Side-chain substitutions in a minibinder against a mycobacterial killer protein

The target is the plasmid maintenance system killer protein from Mycobacteriaceae, possibly one domain of it: MIRSFSDSDTQKIWELRCPKGISKDLAKAARRKMQILDAAENINDLRVPPGNRLEKLTAKGGRQGQYSIRVNDQYRICFKWRDGGADNVELADYHD

The starting design is a 68-residue minibinder: MSKRERIRRAREKIRRVKSPEDRRYAEFLMRLIERLEREGSPSADHILRVLESFLRTDARPGYDDLLQ

The site on the target is mostly helical. It includes a basic stretch (Lys28, Arg31, Arg32), a largely nonpolar patch (Ile36, Ala39, Ala40, Val48, Pro49) with acidic Glu41 and Asp45 nearby, and a loop running from Leu16 to Cys18. The binder meets it with helix 2, helix 3 and the tail that follows them.

Every structure, gain, loss and tie described here is a computational estimate, not a measurement. Each candidate is made from, and compared with, the baseline, meaning the best design so far.

1. Q: Does Asp22Asn + Ser53Ala undermine what the starting design already does well? A: No, it builds on it with a large predicted gain and becomes the baseline. On binder helix 2, Asp22 forms salt bridges with target Lys28 and Arg32, whereas neutral Asn22 hydrogen-bonds to Arg32. On helix 3, Ser53 and Ala53 both just graze target Gln35. The binder's tail gains some packing and loses some. These contacts do not readily explain the gain, and neither substitution can be credited alone.

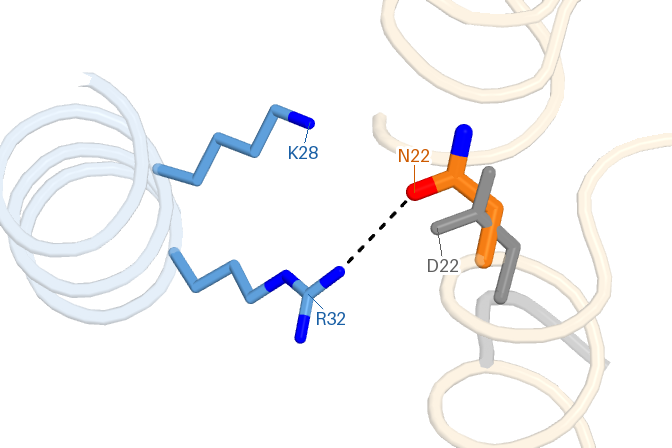
Asp22Asn is shown with the old side chain in gray, the new one in orange, and target Lys28 and Arg32 in blue. Only one of the repeated predictions is pictured each time, with dashes for its possible hydrogen bonds; the text goes by what most predictions agree on, which may be fewer bonds.

2. Q: Does His46Ile + Val50Met gain or lose affinity compared with the baseline? A: It loses a great deal of predicted affinity and is dropped. On binder helix 3, Ile46 gives up histidine's hydrogen bond to the target Ile36 backbone and trades contact with target Ala40 for Glu41. Met50 keeps valine's contact with target Ile36 and also reaches Gln35. Branched isoleucine or longer methionine may fit this patch poorly.

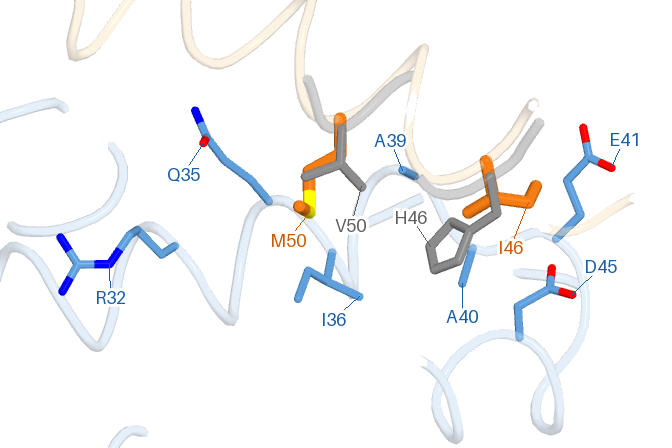
His46Ile + Val50Met is shown with target Gln35, Ile36, Ala39, Ala40, Glu41 and Asp45.

3. Q: What is the expected binding outcome of Glu21Asp + His46Phe? A: Binding is likely improved, and both substitutions join the baseline. Binder Asp21 keeps the salt bridges to target Lys28 and Arg32 without glutamate's close approach to the like-charged target Asp25. Phe46 lacks histidine's hydrogen bond but lies against target Ile36 as well as Ala39, Ala40 and Asp45. Less repulsion, better nonpolar packing or both could be responsible.

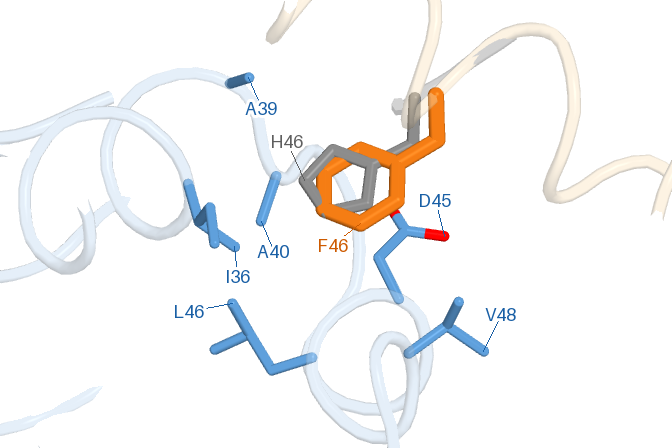
His46Phe is shown with target Ile36, Ala39, Ala40 and Asp45.

4. Q: Does Arg49Asn + Phe54Asp hold onto the target as well as the baseline? A: No, it is predicted to hold on far less well and is discarded. Binder Arg49, on helix 3, pairs with target Glu41 and hydrogen-bonds to the Ala39 backbone, while the shorter Asn49 makes no lasting contact. Phe54 only skims the target, as does Asp54, though a charge here might unsettle the binder itself. The binder also shifts, and its Asp58 loses target Arg31 and Gln35.

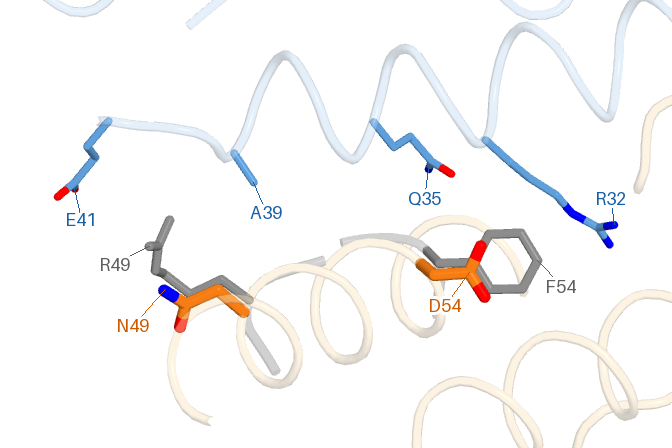
Arg49Asn + Phe54Asp is shown with target Arg32, Gln35, Ala39 and Glu41.

5. Q: Does Tyr25Val + Val50Gln make this a weaker binder? A: Yes, it is computed to be much weaker, so the baseline stays. There, binder Tyr25 on helix 2 rests against target Arg32, and Val50 against target Ile36. The candidate cannot be placed reliably, so its contacts are unknown. Plausibly, valine cannot replace a broad ring against arginine, or polar glutamine suits isoleucine poorly.

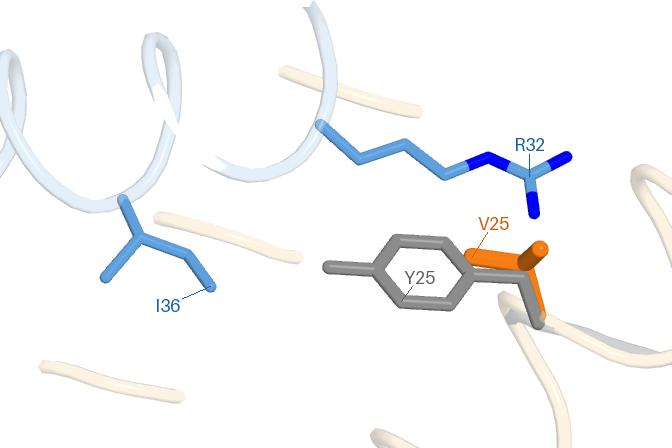
Tyr25Val is overlaid on the earlier design's pose, with target Arg32 and Ile36.

6. Q: After Tyr25Asn + Ala53Tyr, does the binder attach better than before? A: No, modelled attachment is far poorer, and the candidate is set aside. Again the binder loses the ring that meets target Arg32, and no dependable binding arrangement emerges. That casts suspicion on position 25, although a bulky tyrosine might also crowd the spot where binder Ala53 grazes target Gln35.

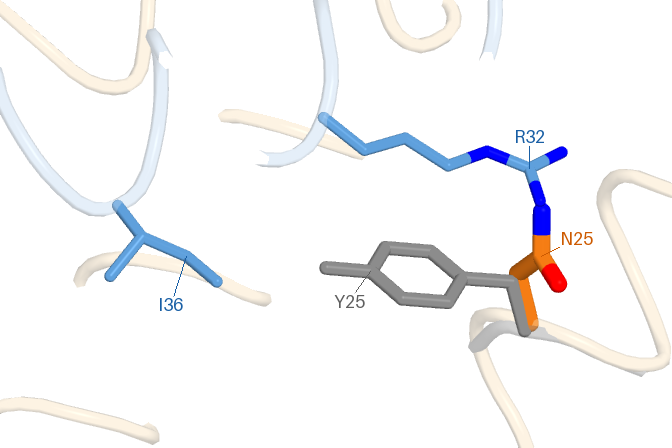
Tyr25Asn is overlaid on the earlier design's pose, with target Arg32 and Ile36.

7. Q: Does Asp21Ala + Phe28Ile undermine what the baseline does well? A: No, it is predicted to keep pace, and a tie leaves the baseline in place. Binder Ala21 forfeits the salt bridges to target Lys28 and Arg32, and Ile28 loses phenylalanine's contact with target Pro49. These helix 2 contacts appear dispensable, perhaps because water competes well for surface charges and the ring contact is peripheral.

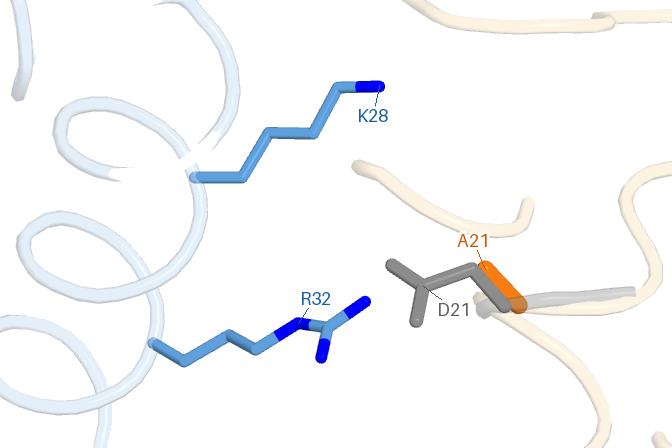
Asp21Ala is shown with target Lys28 and Arg32.

8. Q: Does Asp21Ser + Leu67Val gain or lose affinity? A: Neither; predicted affinity is conserved, and the baseline stands. Binder Ser21 replaces the salt bridges with a hydrogen bond to target Arg32. In the tail, Leu67 nestles against target Leu16, Arg17, Ala27 and Lys28, whereas Val67 forms backbone hydrogen bonds with target Leu16 and Cys18. Binder Tyr63 and Leu66 pick up packing nearby, which may compensate.

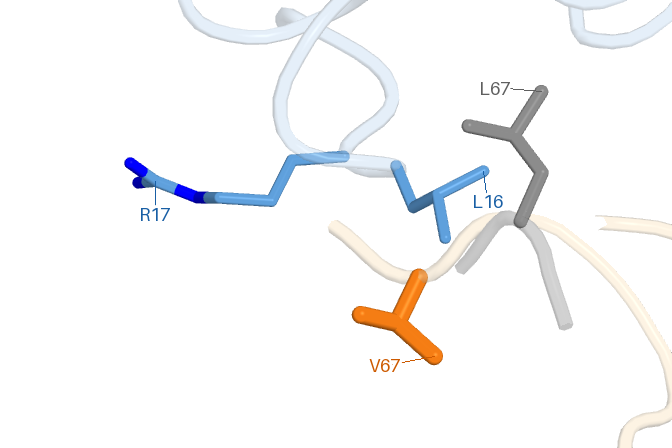
Leu67Val is shown with target Leu16 and Arg17, the old binder superimposed on the new pose.

9. Q: What is the expected binding outcome of Tyr25Ala + Asp58Lys? A: Binding is likely much impaired, and neither substitution is kept. Binder Tyr25 no longer offers its ring to target Arg32, and lysine replaces the tail aspartate that pairs with target Arg31 and hydrogen-bonds to Gln35. No trustworthy placement results. Charge repulsion may contribute, but the shared feature with candidates 5 and 6 is the loss of Tyr25.

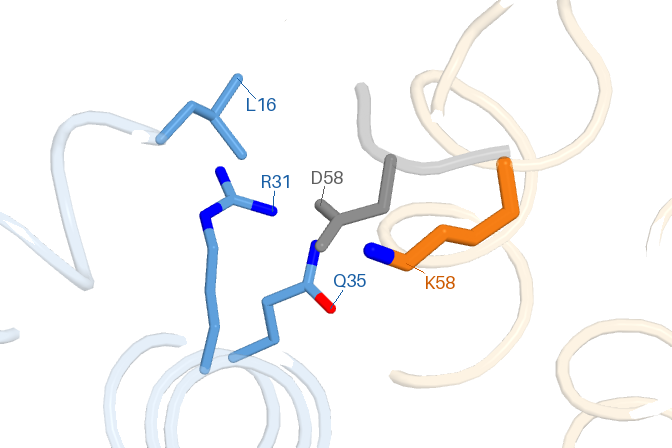
Asp58Lys is shown with target Leu16, Arg31 and Gln35.

10. Q: Does Leu32Tyr + Gln68Trp hold onto the target as well as before? A: Yes, about as well in the prediction, so the baseline is unchanged. Binder Tyr32 adds target Val48 to leucine's contact with Pro49. At the tail's tip, Trp68 exchanges a backbone hydrogen bond with target Leu16 for one with Lys24, and spreads over the target's Leu16 loop, Ala27, Lys28 and Arg31. Binder Leu67 loses some of that same surface, possibly offsetting any benefit.

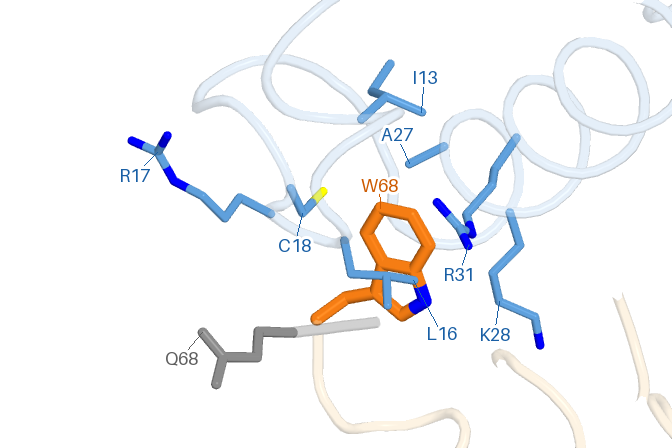
Gln68Trp is shown with target Leu16, Arg17, Cys18, Ala27, Lys28 and Arg31.

11. Q: Does Ala53Gly + Leu67Phe make this a weaker binder? A: It is computed to be no weaker, just equivalent, and is not adopted. Binder position 53 still only brushes target Gln35. Phe67 keeps leucine's partners and adds target Ile13, Cys18, Lys24 and Arg31. Either this wider contact adds little, or glycine's tendency to loosen a helix cancels it.

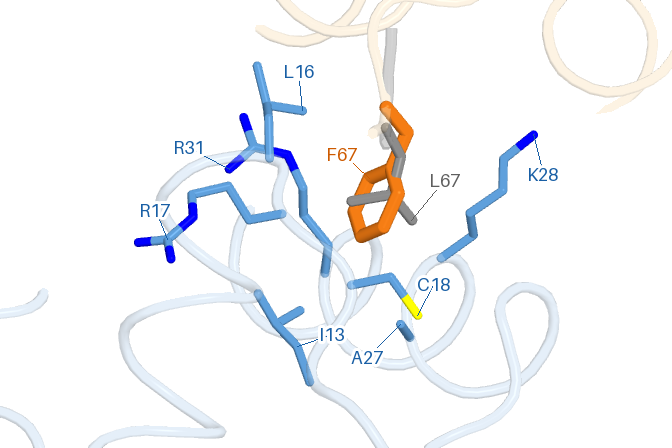
Leu67Phe is shown with target Ile13, Leu16, Arg17, Cys18, Ala27, Lys28 and Arg31.

12. Q: After Arg49Ile + Thr57His, does the binder attach better? A: No, it is expected to attach less well, and the baseline remains. Binder Ile49 can reproduce neither arginine's salt bridge to target Glu41 nor its hydrogen bond to the Ala39 backbone. In the tail, His57 loses threonine's hydrogen bond to target Gln35. With candidate 4, this suggests that Arg49 matters, though neither isolates it.

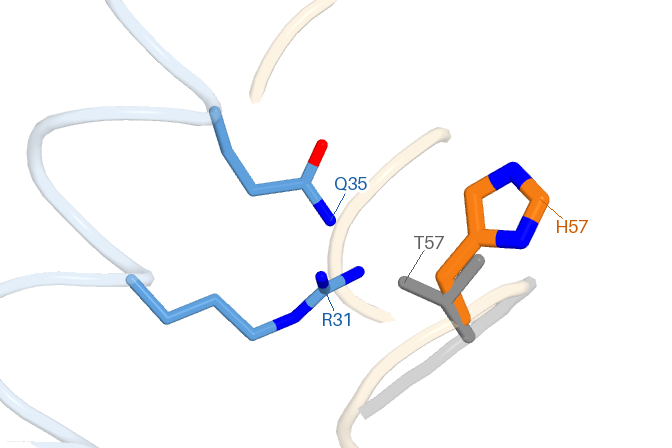
Thr57His is shown with target Arg31 and Gln35.

13. Q: Does Asn22Trp + Leu36Val undermine what the baseline does well? A: Yes, it severely undermines predicted binding and is dropped. Binder Trp22 presses against target Lys28 and Arg32 in place of asparagine's hydrogen bond. Its neighbour Asp21 loses the bridge to target Arg32 and nears target Asp25. Binder Leu36 has only a glancing contact with target Val48 to lose, so tryptophan's bulk seems the likelier cause.

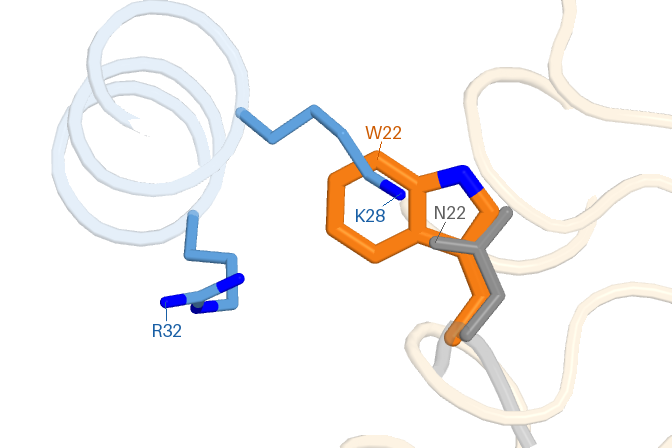
Asn22Trp is shown with target Lys28 and Arg32.

14. Q: Does Asp58Leu + Leu67Phe gain or lose affinity? A: Neither; modelled affinity is about the same, and the baseline holds. Binder Leu58 lets go of target Arg31 and Gln35, and Thr57 also loses its bond to Gln35. Phe67 extends leucine's reach to target Ile13, Cys18 and Arg31. Asp58 thus looks replaceable, at least alongside Phe67, which strengthens the case for Tyr25 in candidate 9.

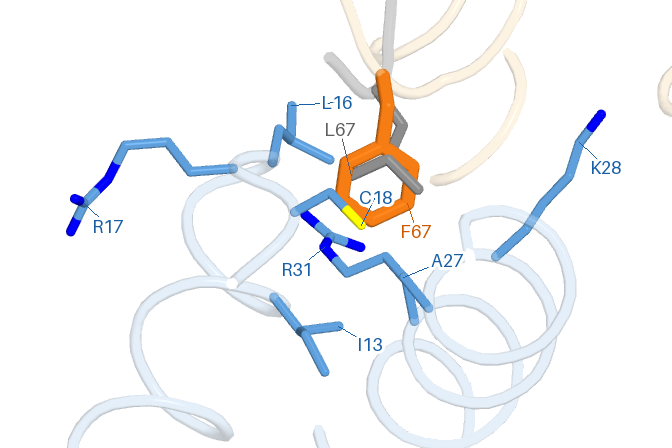
Leu67Phe is shown among target Ile13, Leu16, Arg17, Cys18, Ala27, Lys28 and Arg31.

15. Q: What is the expected binding outcome of Phe46Arg + Leu67Tyr? A: Binding is likely comparable to the baseline, which is retained. Binder Arg46 loses the ring's contacts with target Ile36 and Ala40, but forms a salt bridge and a backbone hydrogen bond with target Asp45. Tyr67 adds target Cys18 to leucine's partners. Charge pairing may stand in for packing at position 46, where the nonpolar patch meets an acid.

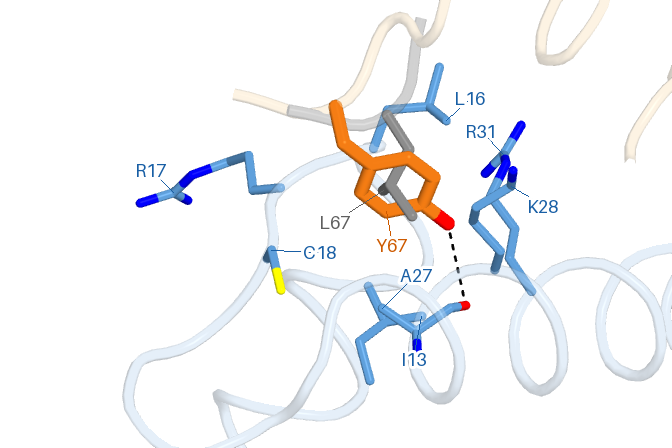
Leu67Tyr is shown with target Leu16, Arg17, Cys18, Ala27 and Lys28.

16. Q: Does Asp65Ile + Leu67Phe hold onto the target as well as before? A: Yes, it is predicted to hold about equally, and is not carried forward. Binder Ile65 gives up aspartate's salt bridge to target Lys28 and settles against target Ile13, Leu16, Arg17, Ala27 and Lys28, while Phe67 has no stable contact. The tail apparently rearranges so that a different nonpolar residue fills Leu67's role.

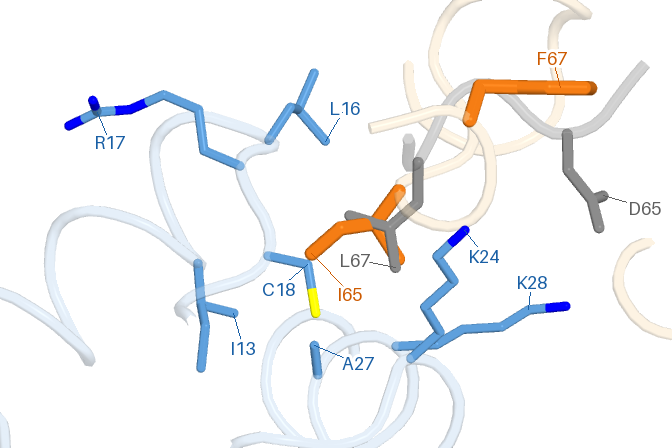
Asp65Ile + Leu67Phe is shown with target Ile13, Leu16, Arg17, Ala27 and Lys28, the old binder superimposed on the new pose.

17. Q: Does Leu32Ala + Gln68Met make this a weaker binder? A: No, the two are computed to be about equivalent, and the baseline stays. Binder Ala32 loses leucine's contact with target Pro49, and Met68 loses the backbone hydrogen bond to target Leu16. Binder Phe46 and Ile47 gain contacts with target Val48 and Pro49, respectively, and may make up the difference.

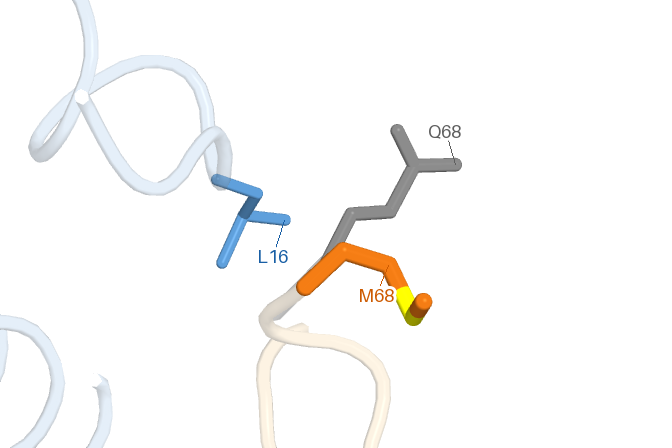
Gln68Met is shown with target Leu16.

The best design overall is candidate 3, which carries Glu21Asp + Asp22Asn + His46Phe + Ser53Ala. Its interface is modelled with confidence, and it is predicted to bind far better than the start.

Its sequence is: MSKRERIRRAREKIRRVKSPDNRRYAEFLMRLIERLEREGSPSADFILRVLEAFLRTDARPGYDDLLQ

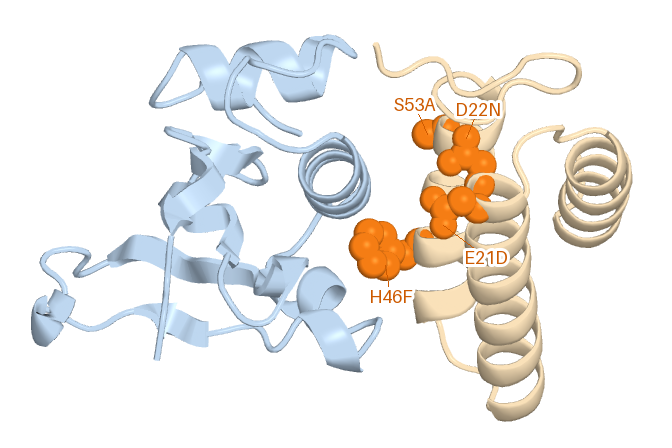
The whole final complex is shown with the target in pale blue, the binder in pale orange, and side chains that differ from the start as orange spheres.

On binder helix 2, the predictions favor aromatic Tyr25 and compact, polar Asn22, both facing target Arg32. On helix 3, they favor Phe46 and a small nonpolar Val50 against the target's Ile36 patch, with Arg49 reaching target Glu41 and the Ala39 backbone. Arginine is also tolerated at binder position 46, where it pairs with target Asp45. These positions appear to carry the interface, though substitutions always come in pairs here, so each assignment is an inference.

Binder positions 21, 28 and 32 and the end of the tail are more forgiving. The target's Leu16 region accepts various nonpolar side chains, and larger ones bring no clear predicted gain. The predictions argue against removing the binder's Tyr25 or Arg49, placing tryptophan at 22, or lengthening Val50, and they suggest caution with isoleucine at 46 and aspartate at 54.